The target is a bacterial adenosylhomocysteinase.

Target sequence: MELNNIKSHFTATGIVFNKKGQFLFHFHPKIACWLPPGGHIEENEEPQDAALREIKEETGLQCECLSYQPELALNLVNKDVVELIKPLAILKEPINDKKEGFHYHIDMIYLCRPLLHSKLTNNSFHWLTLAELKTKETPENVIRLIELTEKLLKQNFIKLS

Starting nanobody, numbered sequentially along the chain: QVQLVESGGGLVQAGGSLRLSCGASGTIFSILPMGWYRQASGKQRELVASINTKGTTNYADSVKGRFTISRDNAKNTVYLQMNSLKPEDTAVYYCKALQVPLHGYSEYWGQGTQVTVSS

The predicted pose of the binder on its target:
Amino acid sequence: MELNNIKSHFTATGIVFNKKGQFLFHFHPKIACWLPPGGHIEENEEPQDAALREIKEETGLQCECLSYQPELALNLVNKDVVELIKPLAILKEPINDKKEGFHYHIDMIYLCRPLLHSKLTNNSFHWLTLAELKTKETPENVIRLIELTEKLLKQNFIKLS
Amino acid sequence: QVQLVESGGGLVQAGGSLRLSCGASGTIFSILPMGWYRQASGKQRELVASINTKGTTNYADSVKGRFTISRDNAKNTVYLQMNSLKPEDTAVYYCKALQVPLHGYSEYWGQGTQVTVSS
């Protein structure tokens, strides 16, 4: 019989890319890994807004989340109902830290790009290519997400507004 | 769940050598950053050596040149070769693994193995 009382937290992660095909990452000194920006979704916060807020707080960049497969949009008639941007992926991640012990993150992954004229203001964040990320201590799941993102970009499945 | 089991501790004379082993189960070992920590009686646990998934190593200053961390991914095992042992190396040695899904992390610890270095 499995225990069903394990807590879950909702989180959002930004895969931020630029026109040069680079992705925004920082080295997390405590765990010695290269990670994208992200964090917990706050009470009453839309998941896509949480991703954008975390990117701005951590990096200074103002970004937009990108829609992929726009042909799947509902195109709702009722303007009181708003279709949110779909995450690229939703992951259930096992977490075991000293503060809270074992729990899960339900992590909503968004593709993002910087708005025009937005500037990176945190020196701990770097623009890295997939090839560079593969030579660094980068979690395998992150590498797979970047590989998927590059495939979608080459196949024009991501809407560029 | 990652499980870690240390072995290879014991009593050794100063100047001697020991090899600690840490077997891992419950996940894909090759994607785990690994480390050895030690805790002497009455002191805080301290990092001894670490090895990442690319094979990059790091050592505490007190053990550089004497200790070597290595991993064998085929055997799901991380090792600590301890040479030129000193009485101040006496401690319980713990194996640690990290699992990093995306932006959170999981720490896993073994139960520890005692190393005692007699003068």

All structures and outcomes here come from computed predictions, and none from measured binding.

The first candidate makes two swaps in the binder, P33A/L98P, and is strongly disfavored by the calculation relative to the starting design, which serves as the reference. In that design, P33 in CDR1 only grazes target E137, while L98 in CDR3 rests against target I31. The candidate has no reliable placement on the target. Proline at 98 could both remove a hydrophobic contact and constrain the loop backbone, but its effect cannot be separated from that of P33A. Neither swap is kept.

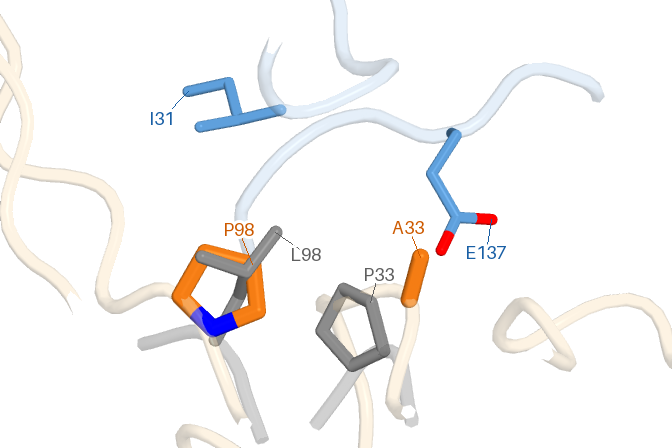
Binder swaps P33A/L98P near target I31 and E137, with old side chains in gray, new ones in orange and target residues in blue. The close-ups each come from a single predicted structure, whose polar contacts are dashed; the text counts only contacts that most of the models share.

N52D, in CDR2, is disfavored. The original asparagine lies against target E137, and the aspartate stays there, now placing a negative charge beside another negative charge. The two side chains have nearly the same shape, so repulsion is the likely cause. An added contact between binder L102 and target T13 does not compensate, and N52 stays.

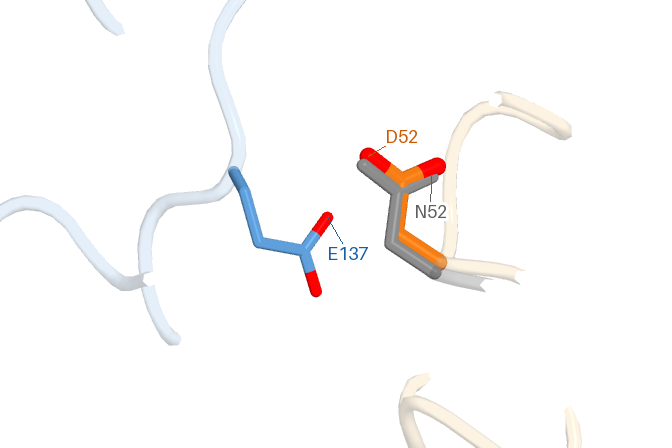
Binder swap N52D beside target E137.

The calculation strongly disfavors E107K in CDR3. In the reference, E107 uses its backbone to hydrogen-bond with target N96; with lysine, the model cannot settle on a dependable complex. Lysine has the same backbone groups, so those bonds alone do not explain the result. The charge reversal may be unwelcome near target K98, although that is only an inference. The reference is unchanged.

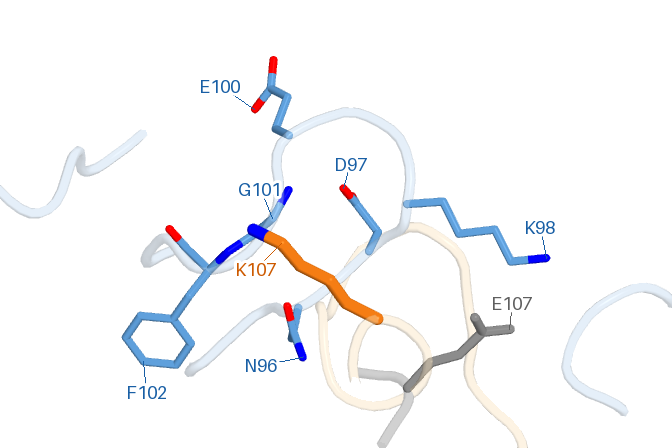
Binder swap E107K overlaid on the reference pose, near target N96, D97, K98 and E100.

T53W/S106I, spanning CDR2 and CDR3, is disfavored by a wide margin. Binder T53 normally hydrogen-bonds to target E137 through both backbone and side chain. Binder S106 bonds to the backbone of target P94 and N96 while lying against I95 and N96. Each swap replaces a small hydroxyl-bearing residue with a larger, more hydrophobic one, and no trustworthy pose results. Losing either set of side-chain hydrogen bonds could be responsible, and both swaps are dropped.

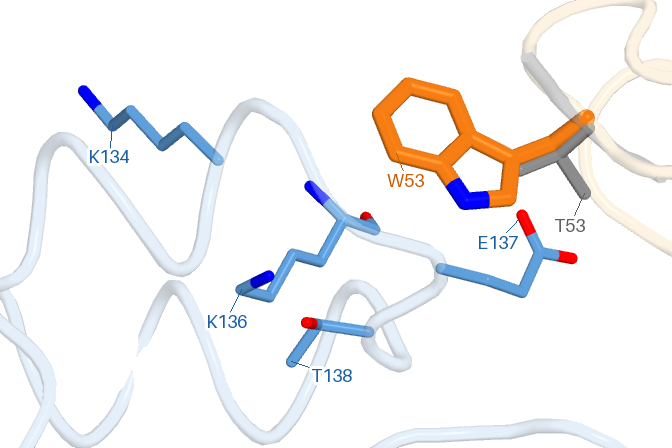
Binder swap T53W superimposed on the reference pose, with target K134, K136, E137 and T138.

Within CDR3, L98V/Y108S is strongly disfavored by the calculation. The reference has L98 against target I31 and Y108 in marginal contact with target N96. Valine remains hydrophobic but has a shorter reach, and serine removes an aromatic ring that may support the binder's own loop. The candidate's placement is too uncertain to test either idea, so it is set aside without a single cause.

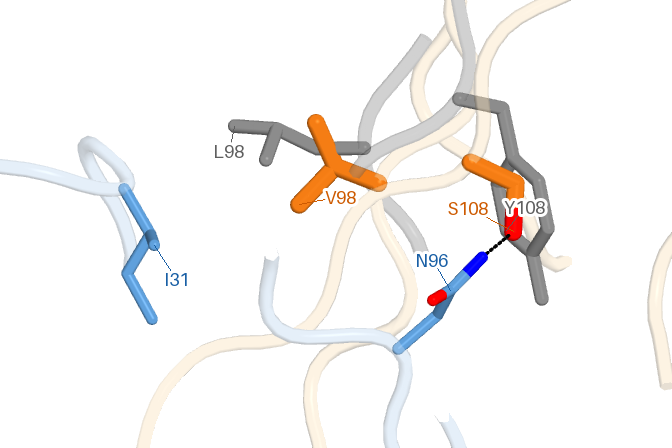
Binder swaps L98V/Y108S with target I31 and N96.

Q99W, also in CDR3, leaves the calculation essentially indifferent. Glutamine only brushes target P94, whereas tryptophan makes a fuller contact with it, and binder E107 gains a contact with target K98. Aromatic rings often sit well against proline, yet the extra contact brings no clear predicted benefit here. The reference keeps Q99.

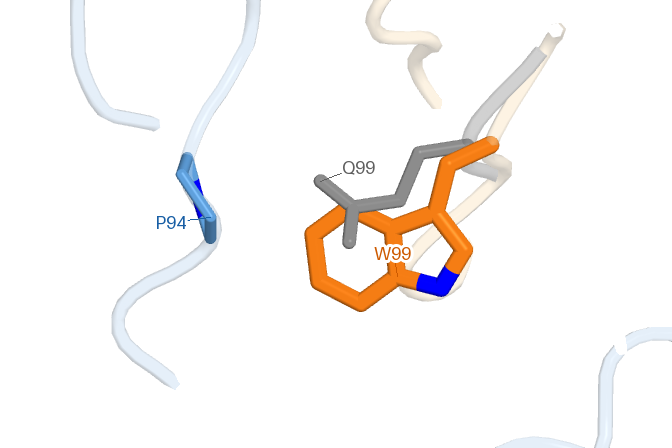
Binder swap Q99W next to target P94.

The CDR3 pair L102F/S106L is disfavored. Binder L102 touches target E93, V142 and L145, and phenylalanine extends that set to L91, I109 and N141. Leucine at 106 lies against target P94, I95, N96 and F102, but cannot make serine's hydrogen bonds to the target backbone. Elsewhere, binder H103 reaches target L35, binder P101 leaves target E93 and I95, and binder E107 loses its backbone-to-backbone bond with target N96. The added nonpolar contact apparently fails to repay these losses, though neither swap is tested alone. The pair is discarded.

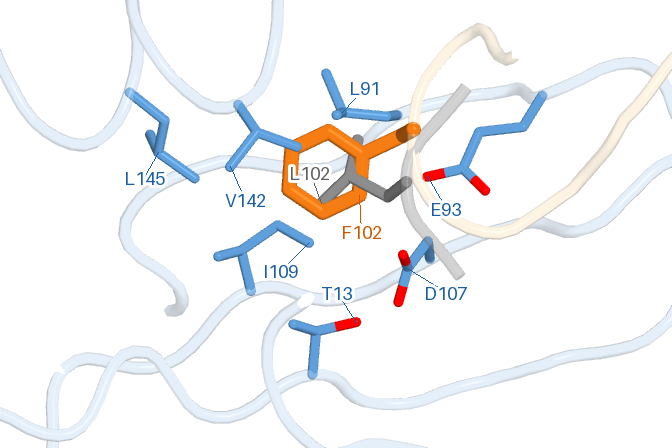
Binder swap L102F among target L91, E93, I109, V142 and L145.

G104N, in CDR3, is favored by the calculation. Glycine makes only glancing contact with target I95 and H105, while asparagine supplies a side chain that rests on H105. Neighboring contacts shift as well: binder L102 gains target T13, L91 and I109, binder V100 loses target I31 and C33, and binder P101 loses target I95. The benefit belongs to this one swap, but it could arise from the direct contact or from a reseating of the loop once the flexible glycine is gone. This candidate becomes the reference.

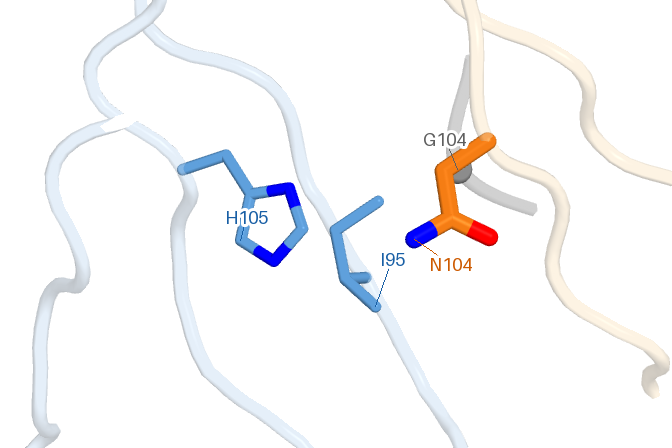
Binder swap G104N with target I95 and H105.

On that background, the calculation favors L102T/H103Y. Binder L102 had been lying against target T13, L91, I109, N141, V142 and L145. The smaller threonine touches V142 and E93 and hydrogen-bonds to target E93 and D107. Next to it, binder H103 had bonded to target T13 and D107; tyrosine gives up those bonds, keeps the contacts with target T11, P36 and G38, and adds G39.

One reading is that the two positions divide the work, with the threonine hydroxyl serving the acidic groups and the tyrosine ring covering the proline and glycine surface. Neither swap can be credited alone. Both join G104N in the new reference.

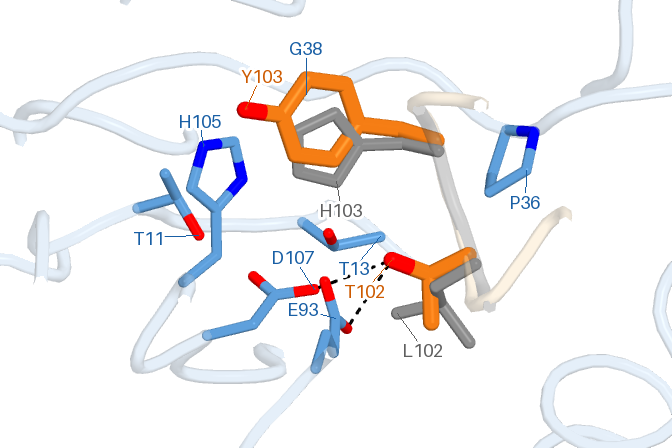
Binder swaps L102T/H103Y among target T11, T13, P36, G38, E93 and D107.

P101A/Y108H, both in CDR3, is heavily disfavored. Alanine still touches target E93, but the backbone hydrogen bond from position 101 to target N141 disappears. Histidine at 108 contacts target N96 as tyrosine did. Binder T102 also shifts, losing its bond to target D107 and its close fit against E93 and V142 while gaining a contact with T13 and a bond to N141, and binder V100 picks up target L35. Proline's rigidity may hold this stretch in register, although Y108H could contribute. The reference stands.

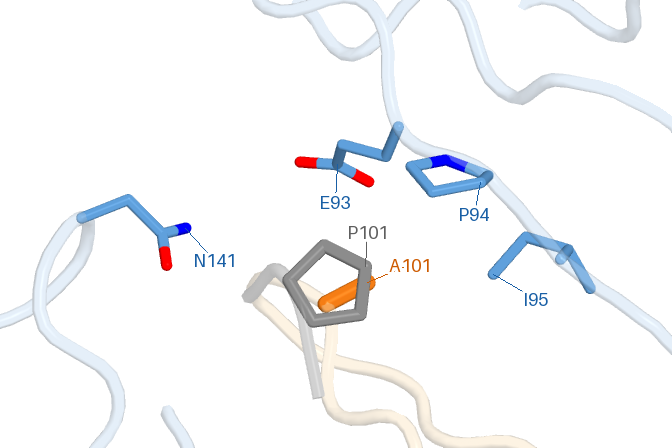
Binder swap P101A near target E93, P94, I95 and N141.

The calculation strongly disfavors the CDR3 combination T102S/E107L. In the reference, T102 bonds to target E93 and D107, while binder E107 now only skims target K30 and N96. Serine keeps the hydroxyl but lacks the methyl group that may help seat it beside target V142, and leucine removes a negative charge. No credible complex emerges to distinguish these effects, and neither swap is carried forward.

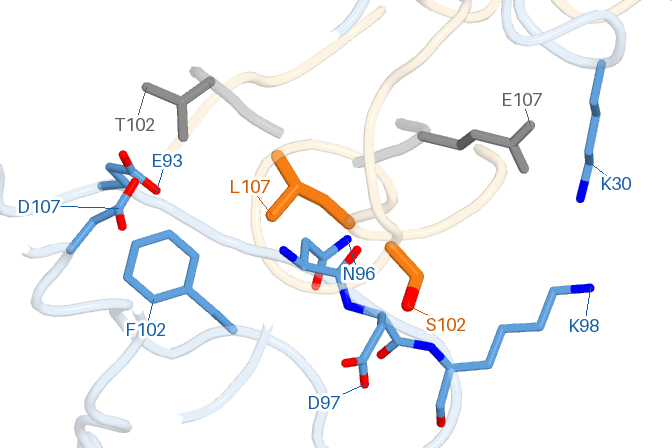
Binder swaps T102S/E107L laid over the reference pose, with target K30, E93, N96, K98 and D107.

S106F, a single CDR3 swap, is strongly disfavored by the calculation. Serine lies against target N96 and hydrogen-bonds to its backbone, whereas phenylalanine contacts target I95 instead. Binder Q99 also loses its contact with target P94, and binder T102 no longer fits closely against target E93. The ring seems to cost a polar anchor and to disturb other parts of the loop. S106 is retained.

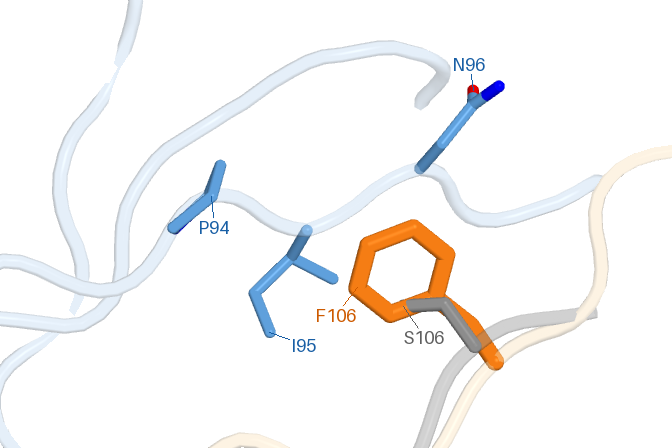
Binder swap S106F beside target P94, I95 and N96.

At the same position, S106Y is disfavored, though less severely. Tyrosine likewise trades the bond to target N96 for contact with I95, with the same losses at binder Q99 and T102. Its hydroxyl, however, forms a hydrogen bond to target H105, which may explain the milder penalty. The reference again keeps serine.

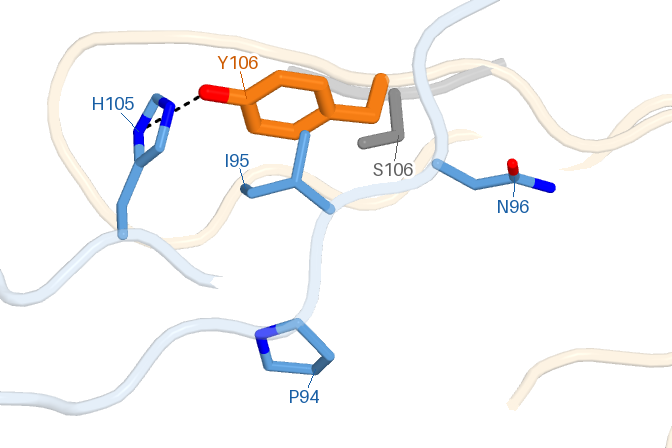
Binder swap S106Y with target P94, I95, N96 and H105.

L98T/Y108G, near the two ends of CDR3, is disfavored by a large margin. The reference places L98 against target I31 and Y108 against target N96. Threonine is shorter and more polar than leucine, and glycine removes the side chain while loosening the backbone. The candidate cannot be positioned with confidence, plausibly because the base of the loop loses both contact and support. Both swaps are dropped.

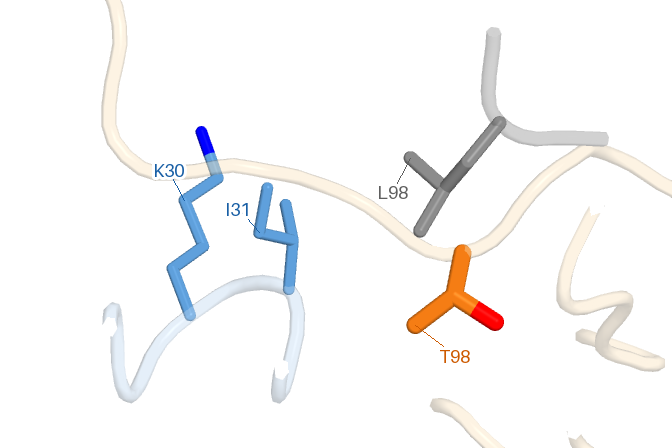
Binder swap L98T overlaid on the reference pose, near target K30 and I31.

P33H/T102Y, in CDR1 and CDR3, is strongly disfavored. Binder P33 makes only slight contact with target C33 and E137, while T102 is hydrogen-bonded to target E93 and D107. Tyrosine also has a hydroxyl, but carries it much farther from the backbone, probably too far to make the same bonds. Histidine at 33 may do separate harm. The model offers no reliable pose to settle the question, and the reference is unchanged.

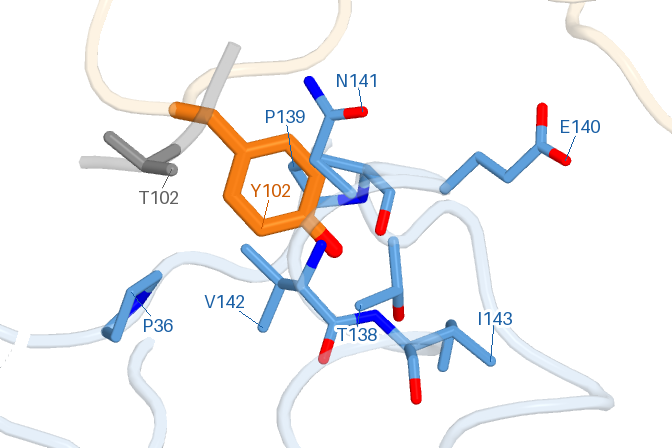
Binder swap T102Y superimposed on the reference pose, near target P36, P139, N141 and V142.

The calculation is neutral toward I31V in the binder's CDR1. Isoleucine and valine each make only faint contact with target E140, so removing one carbon at this peripheral site appears to matter little. The reference keeps isoleucine.

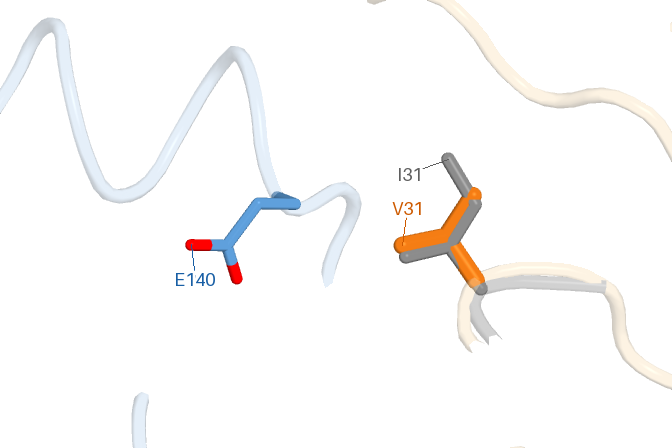
Binder swap I31V near target E140.

P33K/K54Q, in CDR1 and CDR2, is strongly disfavored by the calculation. Proline had grazed target C33 and E137; lysine merely grazes target I31, A32 and E137, forming no salt bridge. Glutamine at 54 loses the hydrogen bond to the backbone of target K134 and finds no stable replacement. Binder T53, though unchanged, also loses its hydrogen bonds and contact with target E137. Release of this CDR2 patch probably explains the outcome, but either swap could trigger it, and neither is kept.

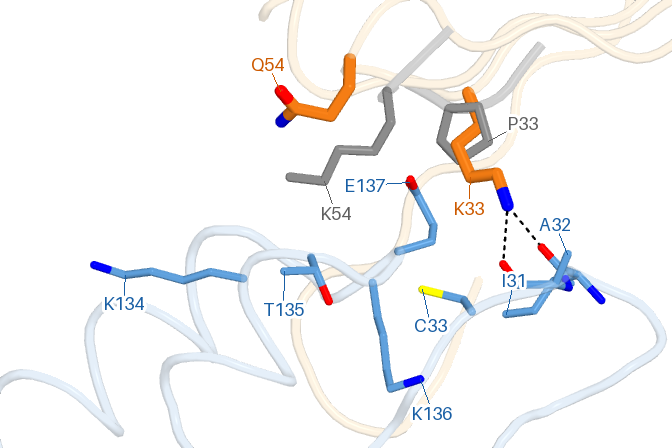
Binder swaps P33K/K54Q with target I31, A32, C33, K134 and E137.

The best design overall carries L102T/H103Y/G104N. It is strongly favored by the calculation over the starting nanobody, and its interface is predicted with confidence.

Final sequence: QVQLVESGGGLVQAGGSLRLSCGASGTIFSILPMGWYRQASGKQRELVASINTKGTTNYADSVKGRFTISRDNAKNTVYLQMNSLKPEDTAVYYCKALQVPTYNYSEYWGQGTQVTVSS

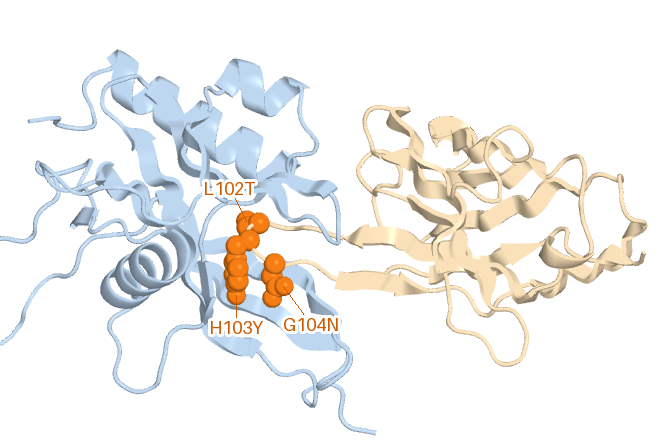
The whole final complex, with the target in pale blue, the binder in pale orange and the side chains of L102T/H103Y/G104N as orange spheres.

Against this target, the predictions favor an interface carried mainly by CDR3. At its center they prefer threonine at binder 102, bonding to the acidic target residues E93 and D107, together with tyrosine at 103 over target T11, P36, G38 and G39. Asparagine is preferred to glycine at 104. On either side, the favored designs keep binder P101, whose backbone bonds to target N141, and a small serine at 106 that bonds to the backbone of target N96. They also retain the hydrophobic L98 against target I31, the aromatic Y108 beside target N96, and P33 in CDR1, although the evidence for these three and for P101 comes only from paired swaps.

CDR2 supplies a second patch, with a neutral N52 and a hydrogen-bonding T53 at target E137, and K54 reaching the backbone of target K134. The predictions argue against a negative charge at binder 52, lysine at 107 and bulky side chains at 106. Extra contact alone, as with tryptophan at 99, brings no clear predicted gain, and the candidates that add bulk at the expense of the hydrogen bonds from T53 or S106 are all disfavored.